Tuning a minibinder against an N-acetyltransferase

The target is an N-acetyltransferase from Pseudomonadota: MDVLPSERLTFSLMDASDAPLMFELDQDPEVMHFISGGKTTSYDDVLQVFLPRLAQYRNPTKGWGLWKVVESASDEFIGWVLVRPMAFFSADRDDSDLELGWRFKRAAWGKGYATEAARQIMMTISQTTAVTKFSALAVEDNHASINIMTKLGMRFEKKALHKDPLGDMDVVYYRLNMNKSTD

The starting binder has 68 residues: SKKYTDEEIEEMAEELEEEFEELEEEGGDLDELFLILVGLAKLAQKNPKAKKIYKEAFDRFLEYRKQQ

Co-folded model of the target and the binder:
């Protein structure tokens, strides 16, 4: 699946050769604040934990994975957008409800980049597949992430424990149902 | 926009080779080598010659790491 450039950004699915870029992004404690409490990610964890996880859900045909986000004017890597089935690592996996997530370098914050990127990717998937349901989750105090969910048109769904092999977490869920009516 | 000359890219490749040689001789610091790879991965987004050098170096790094 190819995602056309947005106004300011270009996109490609990440693979194992992007490990140094994933590592660099995770070196900023402020970026990691709501993920690990500010603990940065070692390159061994990228190679031994996060790349094997990516390999499990990555599907280029369906557009599932980490979408590398590059700023067109500078050709700089600025972050990624996650796409995968909701609850992928549990018995509740739902391939008709795609989880969106995002992680951006601090220098890229406050420019609407996460919203622009997630919107472009979400629209491409909805136009080229039967998927019409997108969800996102964050800890309740992650107001910046929730603001992005709201800007994408997502609405509050529930609070619940999110179960994952890497650790369980109390989160809020937001969801968007894209209307494909034939009016 | 910044352009890198072929000479500058070759100097980066020579630096990488020296770091690999030190690692093989002394059992050096994989962390330092990986940081050089981070710099190259960023340059590889902009420059095809740097992309080729990065790809070869990253594969070599992974192979060395497997032997540890």
């Amino acid at each position: 699946m190819d995602v056309l450039p947005s106004e300011r950004l270009t996109f490609s699915l990440m693979d194992a050769s992007d490990a140094p870029l994933m590592f660099e992004l995770d070196q900023d404690p402020e970026v990691m604040h709501f993920i690990s409490g500010g603990k940065t990610t070692s390159y061994d964890d990228v190679l031994q934990v996060f790349l094997p996880r990516l390999a499990q859900y990555r599907n280029p045909t369906k557009g599932w994975g980490l979408w590398k986000v590059v700023e067109s004017a500078s050709d700089e890597f600025i972050g990624w957008v996650l796409v995968r089935p909701m609850a992928f690592f549990s018995a509740d996996r739902d391939d008709s409800d795609l989880e969106l997530g995002w992680r951006f370098k601090r220098a890229a914050w406050g420019k609407g980049y996460a919203t622009e990127a997630a919107r472009q990717i979400m629209m491409t998937i909805s136009q080229t597949t039967a998927v019409t349901k997108f969800s996102a989750l964050a800890v309740e105090d992650n107001h910046a992430s929730i603001n992005i969910m709201t800007k994408l048109g997502m609405r509050f769904e529930k609070k619940a424990l999110h179960k994952d092999p890497l650790g369980d977490m109390d989160v809020v869920y937001y969801r968007l149902n894209m209307n494909k009516s034939t009016d | 926009s910044k352009k890198y000359t072929d000479e500058e890219i070759e100097e980066m490749a020579e630096e990488l080779e020296e770091e690999f040689e030190e690692l093989e001789e002394e059992g050096g610091d994989l962390d330092e080598l990986f940081l050089i790879l981070v710099g190259l991965a960023k340059l590889a987004q902009k420059n095809p010659k740097a992309k080729k050098i990065y790809k070869e170096a990253f594969d070599r790094f992974l192979e060395y790491r497997k032997q540890q």

The site centres on a helical patch of the target, where P20, L21, F23, Y43 and L47 offer nonpolar surface, with the charged E24, D44, K68, D75 and E76 around it. The binder covers it with helix 2 (D31, F34, V38, A41, K42, Q45, K46) and helix 3 (Y54, F58, F61, L62, R65). Every structure and effect here comes from computation, not measurement. Each mutant is made from the incumbent, the best design so far, and compared with it.

Does the Y54W, F58A mutant represent an improvement in binding?

Result: No, a large predicted regression. In the incumbent, Y54 hydrogen-bonds to the backbone of target S17 and touches P20, while binder F58 lies against target S17, A19 and P20. The mutant cannot be placed reliably on the target. Losing the phenyl ring or crowding position 54 could each be responsible.

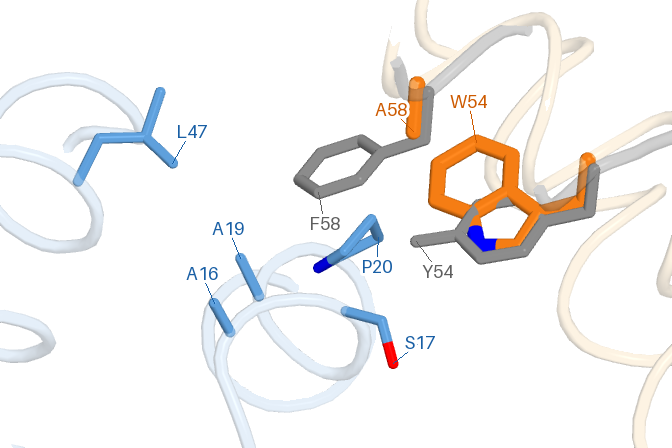
Y54W and F58A, overlaid on the earlier pose near target A16, S17, A19, P20 and L47, with old side chains gray, new ones orange and target residues blue. Dashes in these pictures mark polar contacts in a single prediction; the discussion ignores those that don't recur across predictions.

Is binding lower or higher after K3R?

Result: Neither; it is predicted to be essentially the same. This binder loop position makes no lasting contact with the target as lysine or arginine, and the positive charge is preserved.

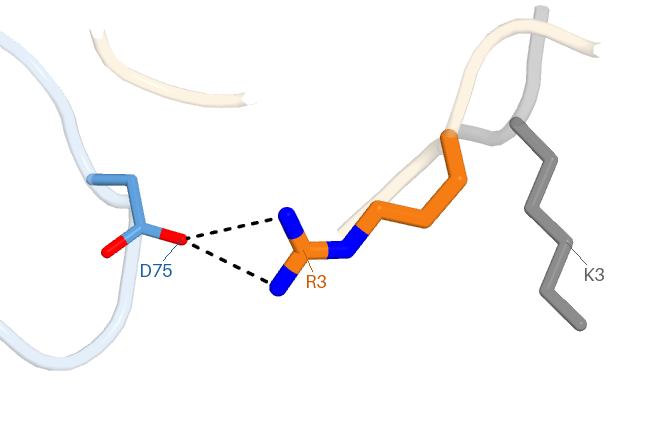
K3R, with target D75.

Is K55F harmful or helpful?

Result: Very harmful, by prediction. Binder K55, on helix 3, has no steady partner on the target, yet with phenylalanine there the complex has no dependable arrangement. The contacts do not explain this.

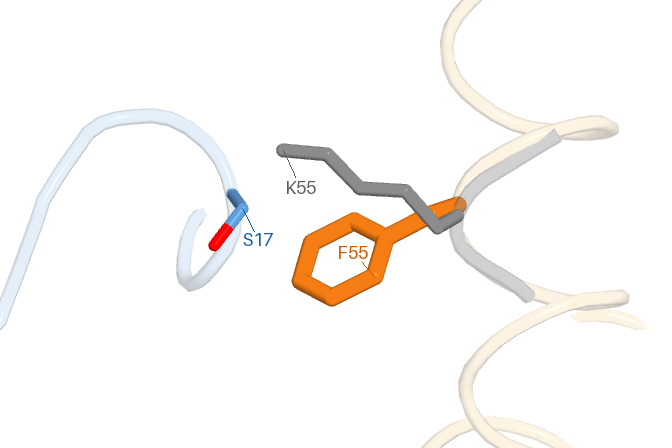
K55F, overlaid on the earlier pose near target S17.

Does pairing A41L with L62A improve binding?

Result: No, the computed regression is severe. Binder A41 fits against target P20 and L21, and binder L62 against target L47; where the mutant would sit is uncertain. Leucine may overfill the first spot, alanine may leave the second uncovered, or both.

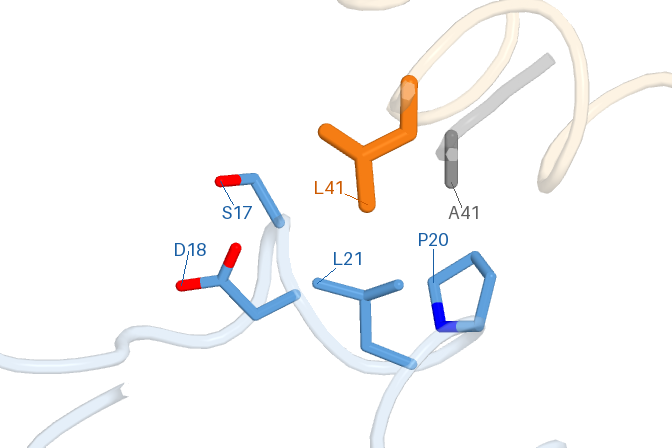
A41L, with target S17, D18, P20 and L21.

Is binding lower or higher after L30V?

Result: Much lower, as modelled. Binder L30 only grazes target Y43, so that contact hardly explains why the mutant finds no convincing placement. Valine branches close to the backbone and suits helices less well than leucine, which might unsettle helix 2.

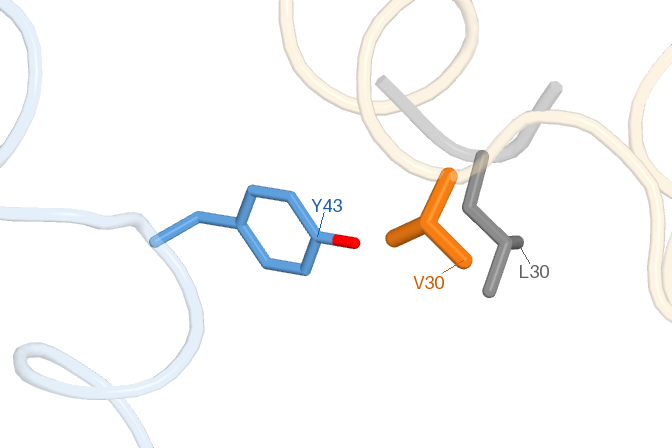
L30V, with target Y43.

Does K55V hurt or help?

Result: It is predicted to hurt, though less than K55F. Neither lysine nor valine holds a steady contact with the target. Since both nonpolar replacements lose, the charge or helix-forming tendency of lysine may matter here.

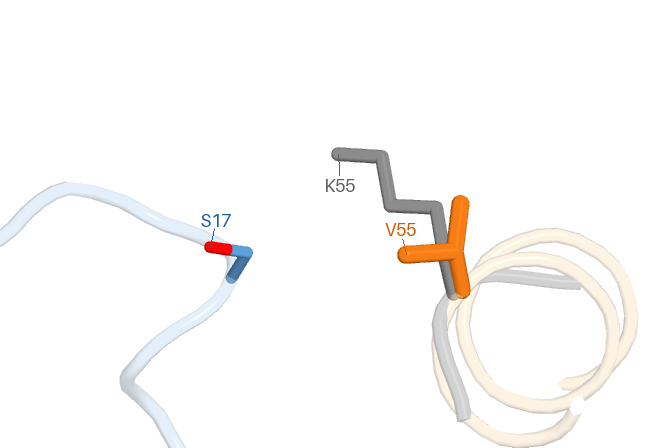
K55V, with target S17.

Is the F34G, K42N mutant an improvement?

Result: No; expected binding is neither better nor worse. Binder F34 covers target P20, F23 and Y43, whereas glycine merely brushes Y43. Binder N42 replaces a salt bridge to target E24 with a hydrogen bond and removes a positive charge near target K105. Elsewhere, binder L37 reaches target P20 and binder K3 bonds to the backbone of target A73, while binder D31 loses its hydrogen bond to target Y43. Gains and losses may cancel.

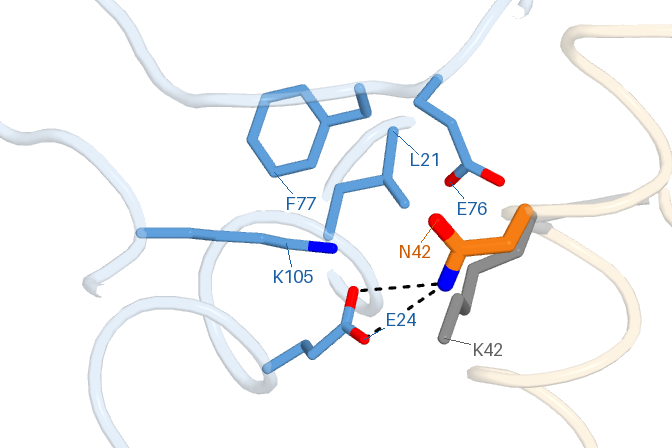
K42N, with target L21, E24, E76, F77 and K105.

Does binding fall or rise with D31R?

Result: It falls sharply in the prediction. Arginine still leans on target Y43 but lacks the aspartate's hydrogen bond. Binder L35 meets target F23, and binder A41 leaves target P20. The previous mutant loses the same bond without net cost, so the longer side chain or reversed charge seems a likelier cause. The starting design remains the incumbent.

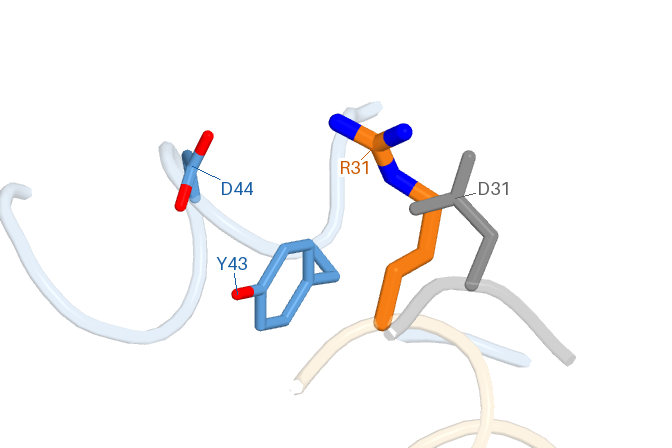
D31R, with target Y43 and D44.

Is A44G harmful or helpful?

Result: Helpful, by prediction, and this mutant becomes the incumbent. Position 44 on binder helix 2 has no regular target contact before or after. Binder K46 now also rests against target E76, while binder D31 gives up its hydrogen bond to target Y43. The benefit is presumably indirect, perhaps a small change in how the helix settles.

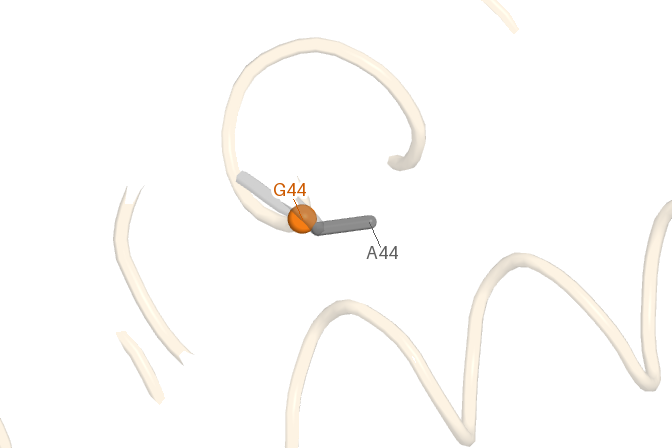
A44G, with no target residue near enough to draw.

Does K46N improve binding?

Result: No, a large modelled regression. Binder K46 lies along target D75 and E76 and forms a salt bridge with E76; the shorter, neutral asparagine reaches only D75, with a hydrogen bond. Although binder K3 gains a salt bridge to target D75, binder Q45 leaves target L21 and binder F58 leaves target A16 and A19. The cost may reflect this wider loosening as well as the lost charge pair.

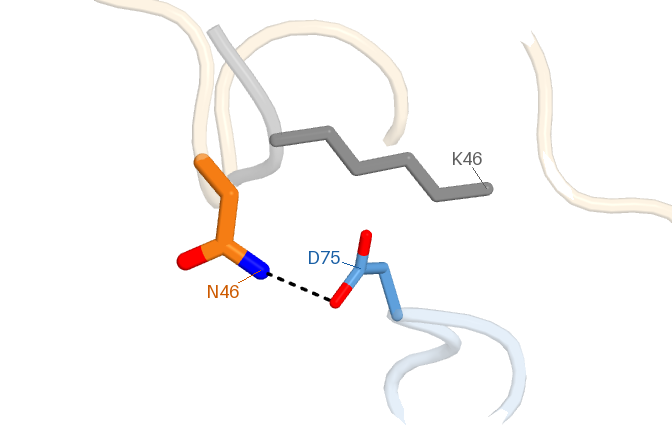
K46N near target D75, with the old binder overlaid on the new pose.

Is binding lower or higher after F58W?

Result: Higher, as computed, and F58W joins A44G in the incumbent. Tryptophan covers the same target residues as phenylalanine does at this stage, A16, S17, A19 and P20, and binder F61 gains contact with target L47. The broader ring probably fits more fully over these small side chains.

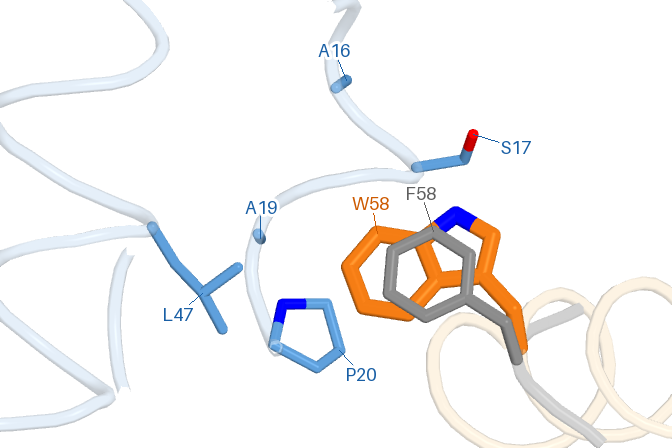
F58W, with target A16, S17, A19, P20 and L47.

Does E32K hurt or help?

Result: Neither, according to the prediction, and it is not kept. Neither side chain at this helix 2 position engages the target consistently, which may be why charge reversal is tolerated. Binder A41 slips off target P20 without evident cost.

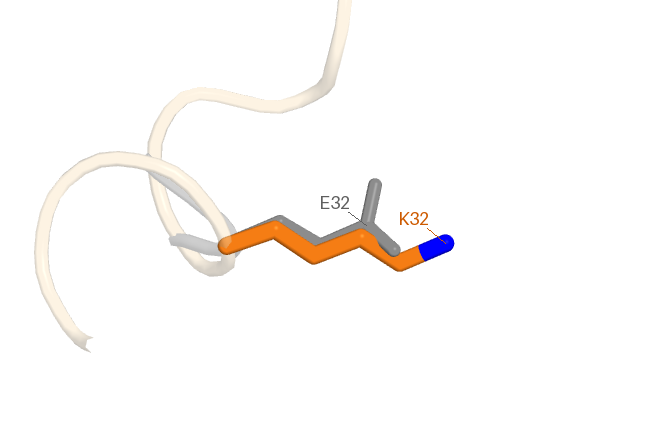
E32K, with no target residue near enough to draw.

Does A41L together with R65T represent an improvement?

Result: No, a steep drop in predicted binding. Binder L41 adds target D18 to its contacts with P20 and L21, but its helix 2 neighbours V38, K42 and Q45 lose packing against target F23, E24 and L21, respectively. Binder R65 pairs with target D44 and lies over L47, whereas threonine just skims target Y43. Leucine may wedge the helix away, though the lost salt bridge could matter as much.

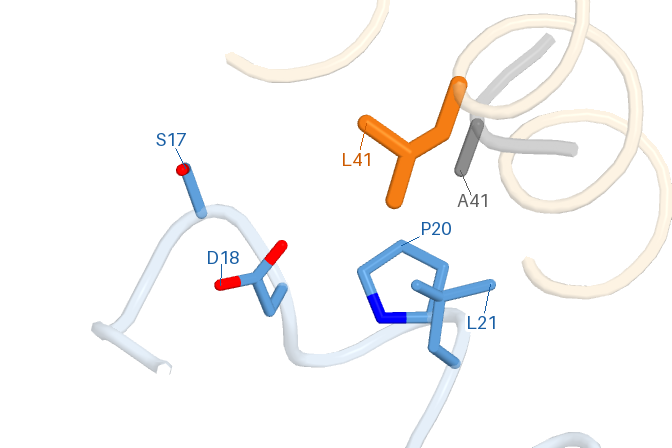
A41L, with target S17, D18, P20 and L21.

Is binding lower or higher after L37I and W58I?

Result: Far lower, in the prediction. Binder L37 only brushes target P20, while binder W58 spans target A16, S17, A19 and P20. The mutant has no trustworthy bound position. Losing the large ring is the natural suspect, but L37I may contribute.

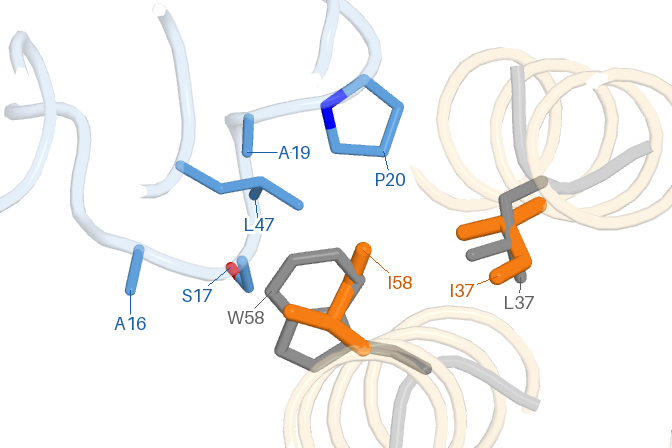
W58I and L37I, with target A16, S17, A19, P20 and L47.

Is F34W with R65L harmful or helpful?

Result: Neither, as modelled, so the incumbent stands. Binder W34 keeps target P20, F23 and Y43 and extends to A19 and L47. Binder L65 gives up the salt bridge to target D44 and scarcely reaches L47, and binder D31 parts from target Y43. Extra nonpolar contact may offset those losses.

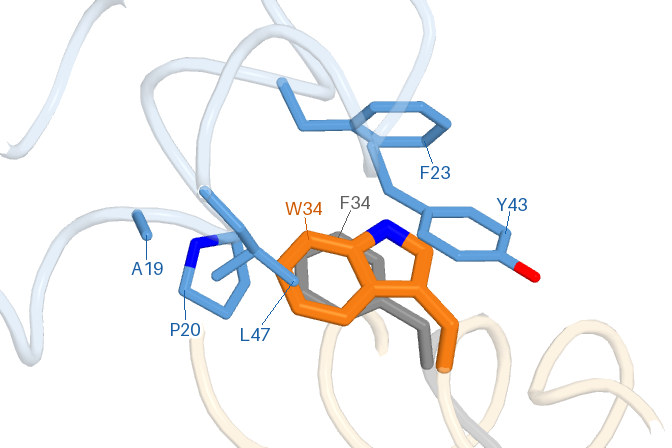
F34W, with target A19, P20, F23, Y43 and L47.

Does the D31E, Y54Q mutant improve binding?

Result: Yes, a predicted improvement, and both substitutions enter the incumbent. Binder E31 keeps the negative charge and the contact with target Y43. Binder Q54 keeps the hydrogen bond to the backbone of target S17 but no longer covers P20, which binder L37 now meets and binder A41 leaves. Binder Q45 settles against target K68, and binder K46 bonds to the backbone of target S74. Neither substitution can be credited alone.

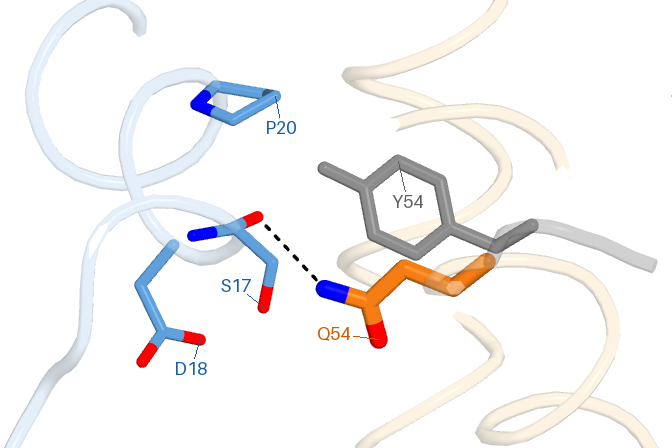
Y54Q, with target S17, D18 and P20.

Does binding fall or rise with K3P and V38A?

Result: It is expected to fall a long way. Binder V38 touches target P20, F23 and E24, while alanine retains only P20. Binder K42 shifts its packing from target E24 to L21, which binder Q45 leaves, and binder K46 loses its bond to target S74. Proline removes just a glancing contact with target A73, so a gap at position 38 is the likelier cause, though it is not isolated.

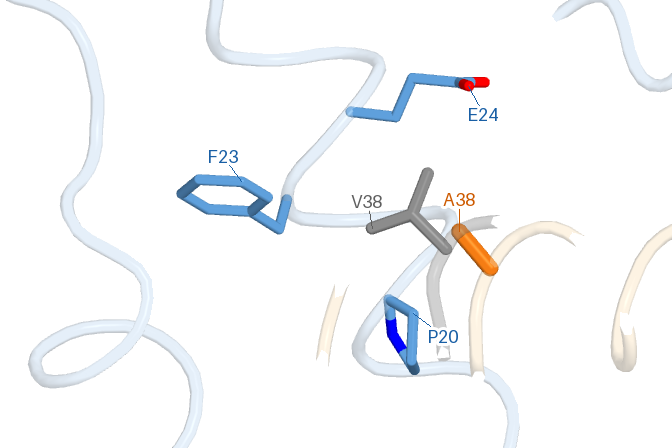
V38A, with target P20, F23 and E24.

Is K46S with Q54L harmful or helpful?

Result: Neither, by computation, and the pair is not kept. Binder S46 loses the salt bridge to target E76 and the bond to S74, but hydrogen-bonds to D75 through both side chain and backbone. Binder L54 loses the bond to target S17. New backbone hydrogen bonds, from binder K2 to target A73 and binder Q45 to target D75, may compensate.

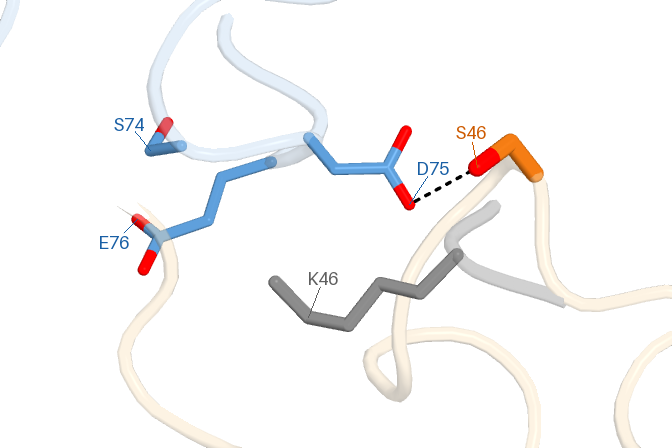
K46S, with target S74, D75 and E76.

The best design carries D31E, A44G, Y54Q and F58W. Its interface is modelled with confidence, and it is predicted to bind far better than the start: SKKYTDEEIEEMAEELEEEFEELEEEGGDLEELFLILVGLAKLGQKNPKAKKIQKEAWDRFLEYRKQQ

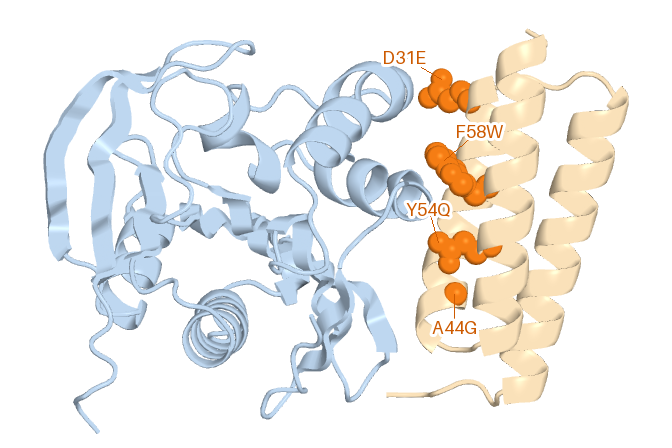
The final complex, with the target pale blue, the binder pale orange and side chains that differ from the start as orange spheres.

What, then, does this target want? The predictions favor nonpolar cover over target P20, L21, F23 and Y43, supplied by binder L30, F34, L35, L37, V38 and A41. They favor keeping position 41 small and valine at 38, although that evidence comes from paired substitutions. Position 34 looks more forgiving, accepting glycine or tryptophan alongside a second change. The clearest preference is for a large aromatic at binder 58, where tryptophan finally spans target A16, S17, A19, P20, L47 and L51.

Around that centre, the predictions favor an acidic residue at binder 31 against target Y43, glutamine at binder 54 bonded to the backbone of target S17, and glycine at binder 44, which seems to act indirectly. Binder Q45 bonds to target K68, and binder K42, K46, K55 and R65 end up paired with target E24, E76, D15 and D44, respectively. The bridges from 42, 46 and 65 can each go without net cost in double mutants that gain other contacts.

The predictions disfavor arginine at binder 31, asparagine at 46, valine at 30, nonpolar replacements at 55, and mutants that remove the ring at 58. Positions 30, 44 and 55 also show that a residue with little or no direct contact can still change predicted binding.